Student: A tryptophan sits just ahead of the Cys-Gln-Pro-Cys motif in this thioredoxin from Agaricomycetes incertae sedis. How does our nanobody meet it?

Target: MDATPKVFEDIVLKGGRKPVIVDFYADWCQPCRMLSPTLEQYTEDKSITDGKEFDLVTVDIDKQQELAAQYQVKSLPTVIAFKNGKQIDSFVGAIAPGLVRKFLMSL

Starting nanobody: QVQLQESGGGLVQAGGSLRLSCAASGTIFPIYAMGWYRQAPGKEREFVAAITRDGSTTYADSVKGRFTISRDNAKNTVYLQMNSLKPEDTAVYYCAVFVDDERRGLLHLYWGQGTQVTVSS

Predicted complex (target, then binder):
């Protein structure tokens, strides 16, 4: 789900115990295009994550400059995990799928 | 440290043209993408245009058909040709570059200090 300020507030900041994965990207960013399909698959298919469930919110930095500035996004891709409306972990770069799974399982 | 040198801003009448330039230096890593963003008084900074090293371009809807982005890879310089300028194009225009760190699969973002474009009626 691509973010607007309203979506971000409702899904990310007002979210509960289910982790919300926020993917900061740009349409022209090829490392982002390498990572995003893995994030989509691994957050939609809970069999990959041993039954753990996630929400995924994507933030296009070219459309949401204020959000990118608020979270001090200085590299693409940047992925931030939220739980109970608070940032709990993050990574940068198009990391390998096994590392994406490890990140998700740690949440 | 990446250094960005912007130029070409100024005052122009509506319907006129300006060409912005931004030269990047101080990196041994390839510059994957270069682009322009703008911020008008009292508004959020917004995307204008970006161009990748291979020449692929993206434009905001508000500037399509009027602005053209281009780059000179040998000089690490990006240009923004702005035609048919309107008063609503008045803003500080910021150069941005995205430096490729292939070893980490990420792009580092650097910002210029901005150049003022003022379009009078």
């Amino acid at each position: 789900m691509d973010a607007t300020p309203k979506v971000f507030e409702d899904i990310v900041l007002k979210g509960g115990r289910k982790p919300v994965i926020v993917d900061f990207y740009a349409d022209w960013c090829q490392p982002c295009r390498m990572l995003s399909p893995t994030l989509e698959q691994y957050t939609e298919d809970k069999s990959i994550t041993d039954g753990k469930e996630f929400d995924l919110v994507t933030v296009d930095i070219d459309k949401q400059q204020e959000l990118a500035a608020q979270y001090q996004v200085k590299s693409l891709p940047t992925v931030i995990a939220f739980k109970n409306g608070k940032q709990i972990d993050s990574f940068v770069g198009a990391i390998a799928p096994g590392l994406v799974r490890k990140f998700l399982m740690s949440l | 440290q990446v250094q960005l040198q912007e130029s070409g801003g100024g005052l122009v009448q509506a319907g006129g043209s300006l060409r912005l330039s931004c030269a990047a230096s101080g990196t041994i890593f390839p510059i994957y993408a270069m682009g322009w963003y703008r911020q008008a008084p009292g508004k959020e900074r917004e995307f204008v245009a970006a161009i990748t090293r291979d020449g692929s371009t993206t434009y905001a809807d508000s500037v399509k058909g009027r602005f053209t982005i281009s780059r000179d890879n040998a000089k690490n310089t990006v240009y923004l040709q702005m035609n048919s300028l309107k008063p609503e194009d008045t803003a500080v225009y910021y150069c941005a570059v995205f430096v490729d760190d292939e070893r980490r699969g990420l792009l580092h973002l650097y910002w210029g200090q901005g150049t003022q474009v003022t379009v009078s009626s």

Tutor: Nothing here is measured in a lab; the structures and the effect of every edit are computed. Numbering runs sequentially along each chain.

That tryptophan is the target's Trp28, and the binder's Tyr32, Ala33 and Phe98 rest against it. In the binder's CDR3, Gly105, Leu107 and Leu109 make backbone hydrogen bonds with the target's Ala94, Leu76 and Lys74. The binder's framework meets the target's Asp62, Gln65 and Glu66. This design is our first reference, and any variant that improves on the reference replaces it.

Student: What does Phe98 to Met in CDR3 do?

Tutor: It is predicted to weaken binding greatly. Phe98 lies against the target's Trp28 and Leu76, whereas with methionine no reliable binding arrangement emerges. A flexible chain may be a poor substitute for a flat ring there.

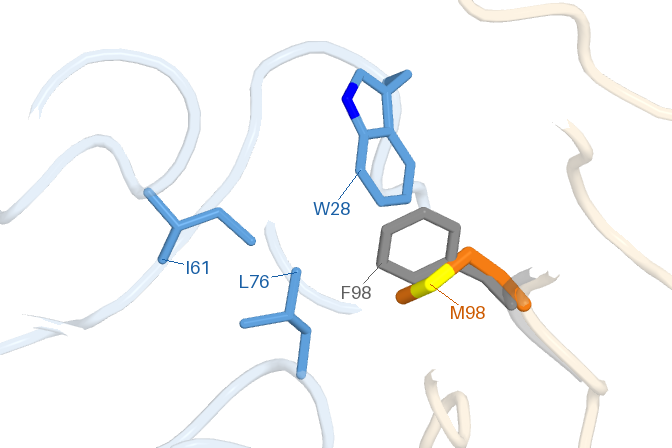
Phe98 to Met beside Trp28, Ile61 and Leu76, with the old side chain gray, the new one orange and target residues blue. Dashes in these pictures mark polar contacts in a single prediction; only those that persist from model to model count as bonds in the text.

Student: And Leu106 to Trp, further along that loop?

Tutor: This variant is expected to be a much weaker binder. Leucine fits against the target's Val92 and Gly93, but with tryptophan the complex is uncertain. The double ring is probably too bulky so near the target's backbone.

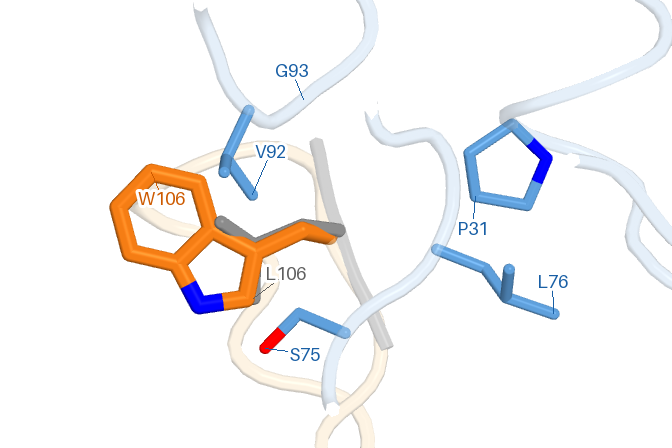
Leu106 to Trp with the target's Val92 and Gly93.

Student: How about Leu109 to Lys?

Tutor: That is also predicted to weaken binding sharply. Leucine hydrogen-bonds through its backbone to the target's Lys74. Lysine could do the same, yet the variant has no dependable placement. Its charge may be unwelcome near Lys74 and the neighbouring hydrophobic residues.

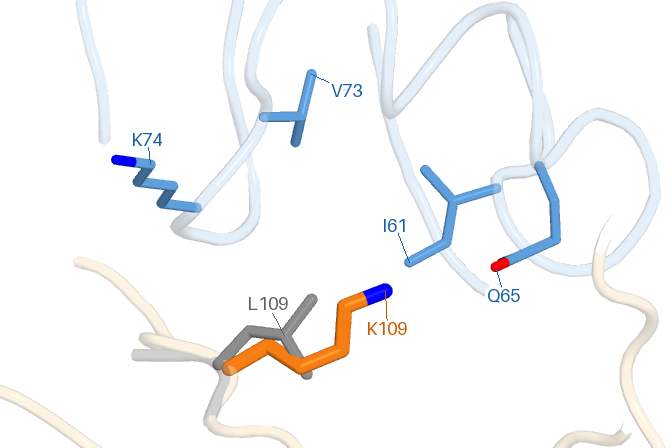
Leu109 to Lys, laid onto the earlier design's pose, with the target's Ile61, Val73 and Lys74.

Student: What happens with Phe98 to Tyr?

Tutor: It is expected to be a weaker binder. Tyrosine keeps the contacts with the target's Trp28 and Leu76 and also reaches Ile61. The ring appears to preserve the fit better than methionine, but its hydroxyl may be costly to bury among nonpolar groups.

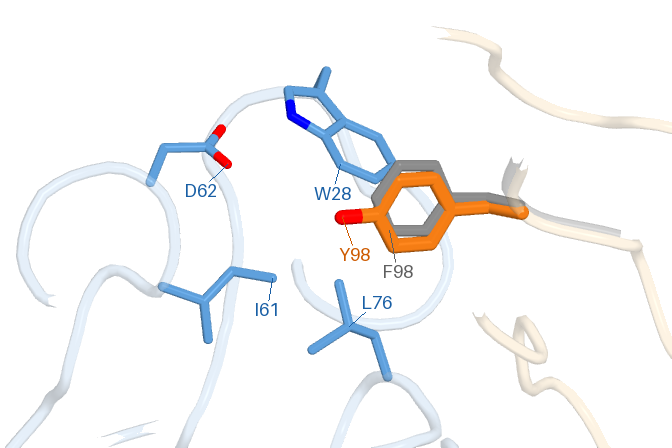
Phe98 to Tyr amid the target's Trp28, Ile61 and Leu76.

Student: And Leu109 to Met?

Tutor: The edit is predicted to strengthen binding, so this variant becomes the reference. Methionine retains the backbone bond to the target's Lys74 and adds packing against Val73, Lys74 and Leu76. A long, uncharged chain seems to suit this patch. That apparently outweighs losses elsewhere: the binder's Tyr32 gives up its hydrogen bond to Gln30, Phe98 leaves Leu76, and Arg45 now only leans on Gln65.

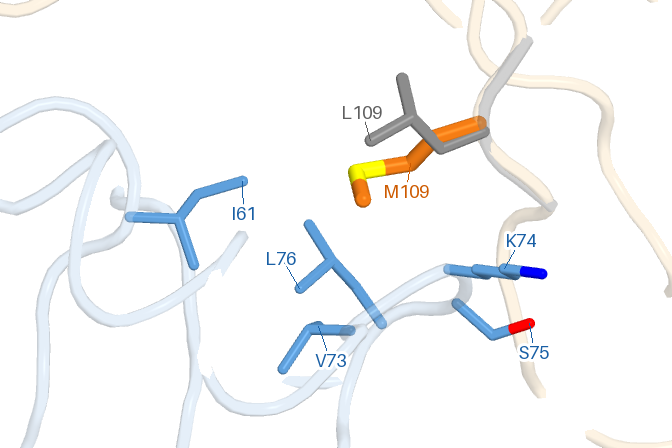
Leu109 to Met near the target's Val73, Lys74 and Leu76.

Student: With Met109 in place, what does Phe98 to Met do?

Tutor: Again it is predicted to weaken binding severely. Phe98 now packs only against the target's Trp28, yet replacing it still leaves the complex unresolved, which suggests that the ring itself matters.

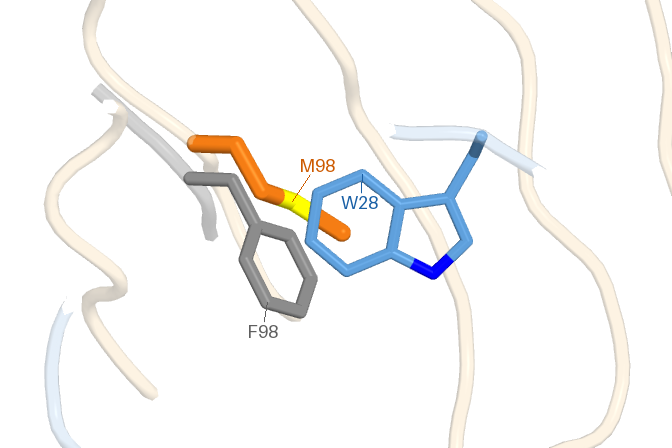
Phe98 to Met next to the target's Trp28.

Student: What about Leu107 to Thr in CDR3?

Tutor: The variant is expected to be a far weaker binder. Leucine covers the target's Trp28, Cys29 and Pro31 while its backbone bonds to Leu76. With threonine, no convincing complex forms. It is shorter and more polar, so it probably cannot fill that hydrophobic spot.

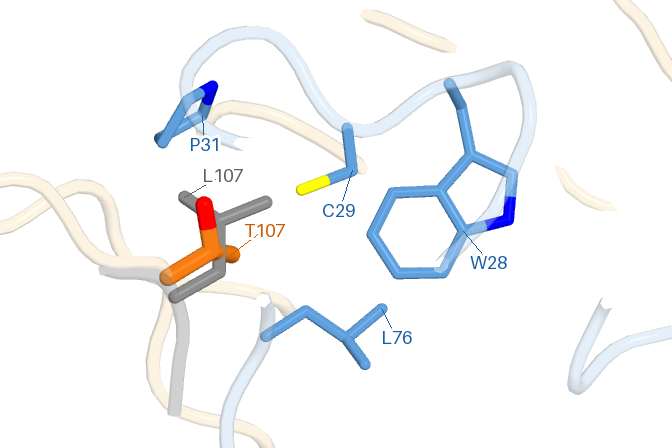
Leu107 to Thr with the target's Trp28, Cys29, Pro31 and Leu76.

Student: And Leu107 to His?

Tutor: This too is predicted to weaken binding greatly. Leucine's snug fit at the target's Cys29 and Pro31 gives way to an uncertain arrangement. Histidine has bulk, but its polar ring seems a poor match for that surface.

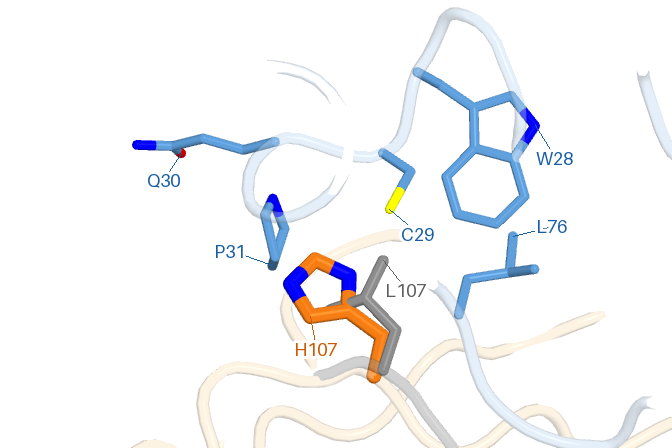
Leu107 to His beside the target's Trp28, Cys29 and Pro31.

Student: How does His108 to Lys fare, next door?

Tutor: It is expected to be a stronger binder and becomes the reference. Histidine hydrogen-bonds to the target's Ser75, while lysine only grazes Lys74 and Ser75, so the local contacts don't explain the gain. Elsewhere, the binder's Arg45 regains its hydrogen bond to Gln65 and Leu106 settles against Ser75, though Met109 loses touch with Val73.

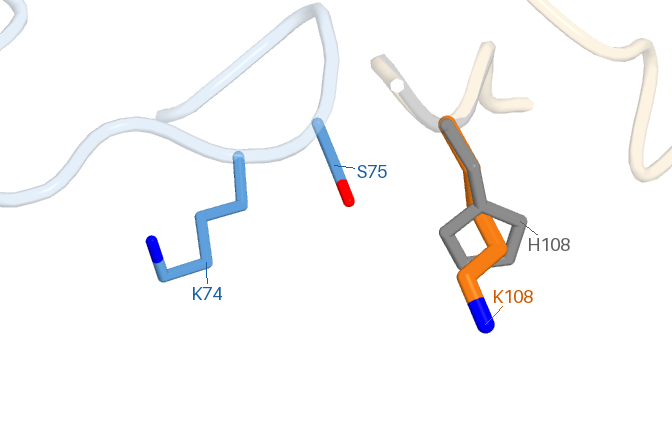
His108 to Lys by the target's Lys74 and Ser75.

Student: What of Leu107 to Asp?

Tutor: It is predicted to weaken binding drastically. Leucine shields the target's Trp28, Cys29 and Pro31, and with aspartate the nanobody finds no credible position. Burying a negative charge on that nonpolar surface is likely to be expensive.

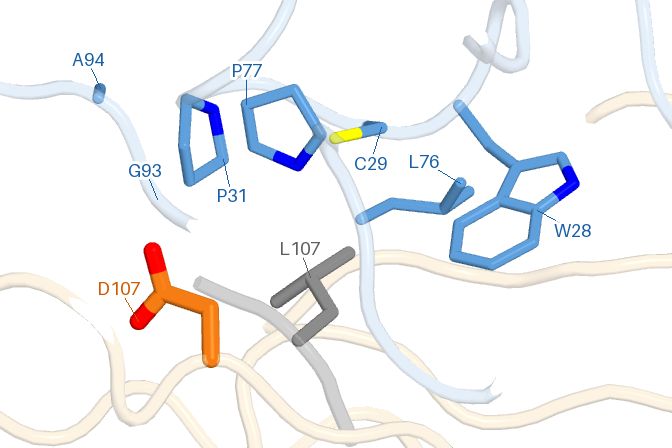
Leu107 to Asp with the target's Trp28, Cys29, Pro31 and Leu76.

Student: And Thr52 to Val, in CDR2?

Tutor: This edit is predicted to strengthen binding and is carried into the reference. Threonine merely brushes the target's Trp28, whereas valine packs against it. The two have similar shapes, so trading a hydroxyl for a methyl plausibly gives the ring a better partner. Meanwhile the binder's Tyr32 slips off Gln30.

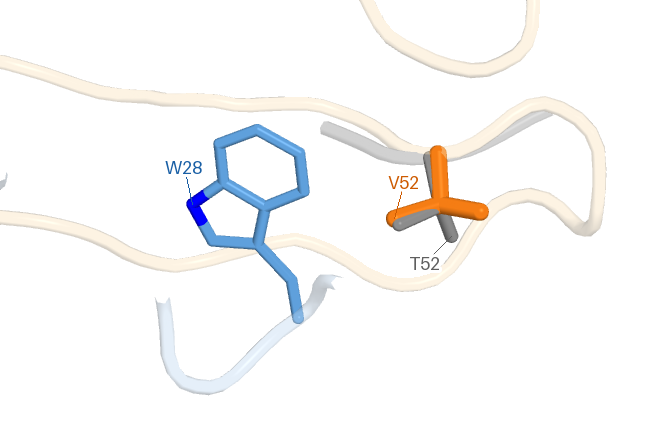
Thr52 to Val next to the target's Trp28.

Student: What does Ala50 to Asn do in that same loop?

Tutor: The variant is expected to be a stronger binder, making it the new reference. Both residues lie against the target's Trp28, while the binder's Arg45 loses its hydrogen bond to Gln65 and Leu107 loses contact with Trp28. The larger asparagine might fill the space better, but the contacts give no clear reason.

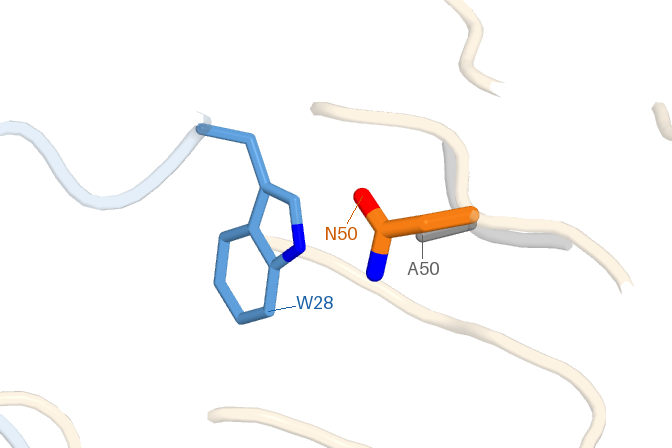
Ala50 to Asn against the target's Trp28.

Student: How about Val52 to Pro?

Tutor: That is predicted to weaken binding substantially. In the current reference, valine only skims the target's Trp28, and proline does likewise, while the binder's Leu107 regains contact with that ring. None of this accounts for the drop. Proline's rigid backbone and missing amide hydrogen may strain CDR2.

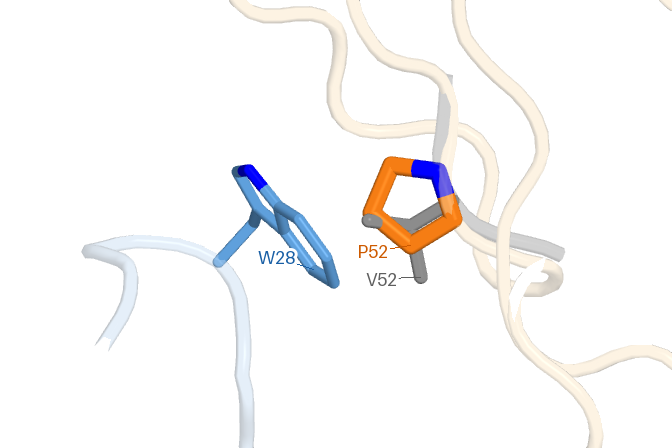
Val52 to Pro near the target's Trp28.

Student: And Tyr32 to Arg, in CDR1?

Tutor: It is expected to be a much weaker binder. Tyrosine hydrogen-bonds to the backbone of the target's Trp28 and rests on Trp28 and, once again, Gln30. Arginine makes no lasting contact. The binder's Arg45 recovers its bond to Gln65 and Leu107 touches Trp28, evidently without compensating.

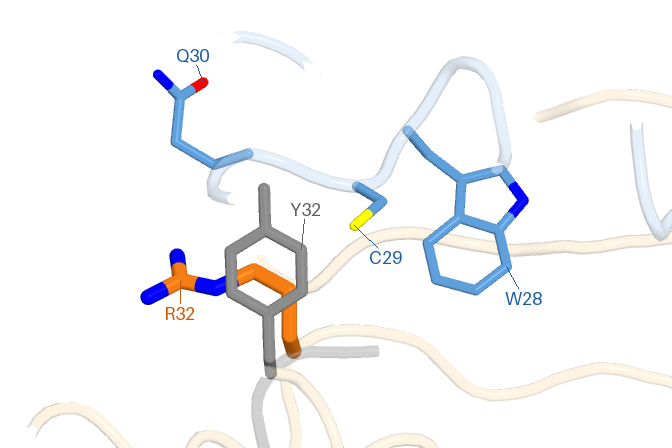
Tyr32 to Arg with the target's Trp28, Cys29 and Gln30.

Student: What about Tyr32 to Gly?

Tutor: This is predicted to leave binding about the same, and the reference keeps tyrosine. Glycine also forfeits the contacts with the target's Trp28 and Gln30, while the binder's Val52 and Leu107 close on Trp28 and Arg45 bonds to Gln65. Tyrosine therefore looks dispensable, and arginine's penalty probably comes from its own charge or length.

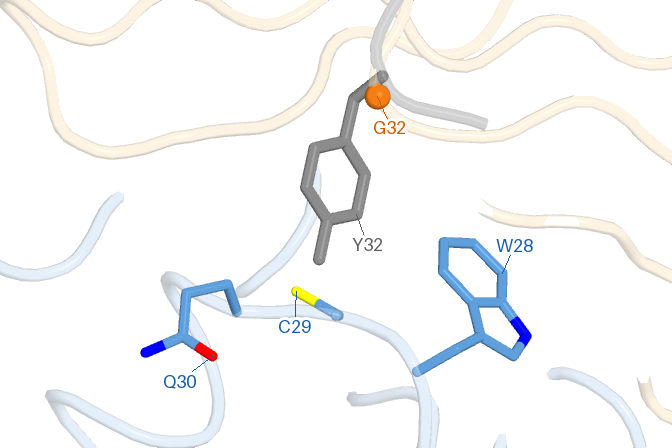
Tyr32 to Gly with the target's Trp28, Cys29 and Gln30.

Student: And Leu107 to Gly?

Tutor: The variant is expected to be a far weaker binder. Leucine's packing on the target's Cys29 and Pro31 goes, and no trustworthy complex remains. Glycine could still offer a backbone bond to Leu76, so the side chain seems to be what secures this stretch.

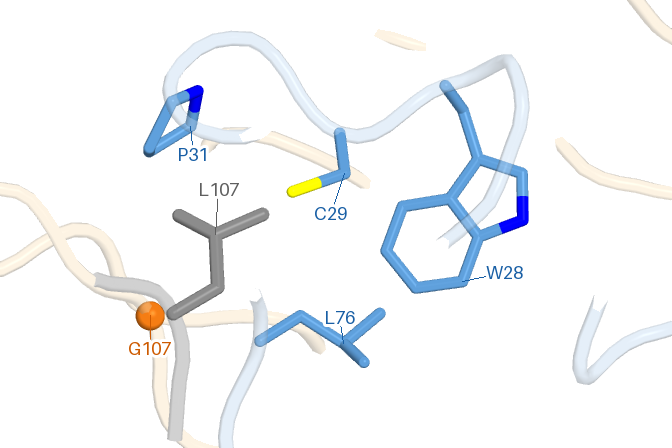
Leu107 to Gly beside the target's Cys29, Pro31 and Leu76.

Student: Which design comes out best overall?

Tutor: The one carrying Ala50 to Asn, Thr52 to Val, His108 to Lys and Leu109 to Met. It is expected to be a much stronger binder than the starting nanobody, and its interface is modelled with confidence.

Final nanobody: QVQLQESGGGLVQAGGSLRLSCAASGTIFPIYAMGWYRQAPGKEREFVANIVRDGSTTYADSVKGRFTISRDNAKNTVYLQMNSLKPEDTAVYYCAVFVDDERRGLLKMYWGQGTQVTVSS

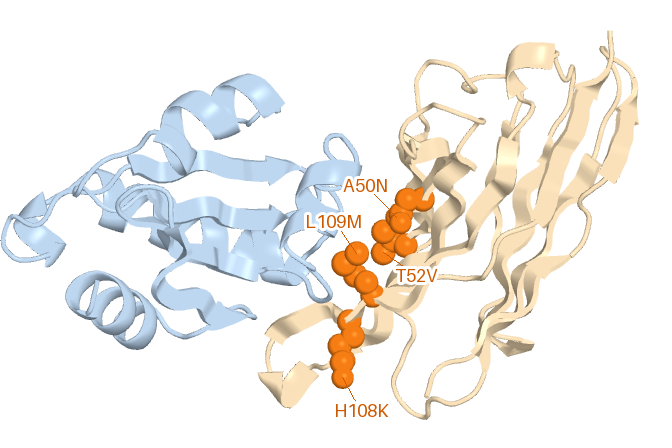
The whole final complex, with the target pale blue, the binder pale orange and side chains that differ from the start as orange spheres.

Student: So what does this target want from a binder?

Tutor: The predictions favor a CDR3 that bonds backbone to backbone with the target's Lys74, Leu76 and Ala94, supported by well-fitted hydrophobic side chains. Binder position 107 wants leucine over Cys29 and Pro31; threonine, histidine, aspartate and glycine all fare badly. Position 106 prefers leucine to bulky tryptophan against Val92 and Gly93. At 109, methionine reaches the target's Ile61, Val73, Lys74 and Leu76, and lysine should be avoided, although it is favored over histidine at 108.

Around the target's Trp28, the predictions favor phenylalanine at binder position 98, ahead of tyrosine and especially methionine, along with asparagine at 50 and valine at 52. Avoid proline at 52 and arginine at 32, where tyrosine and glycine do about equally well. The framework's Tyr37, Phe47 and Arg45 also meet the target at Asp62 and Gln65, but no variant tests what they need.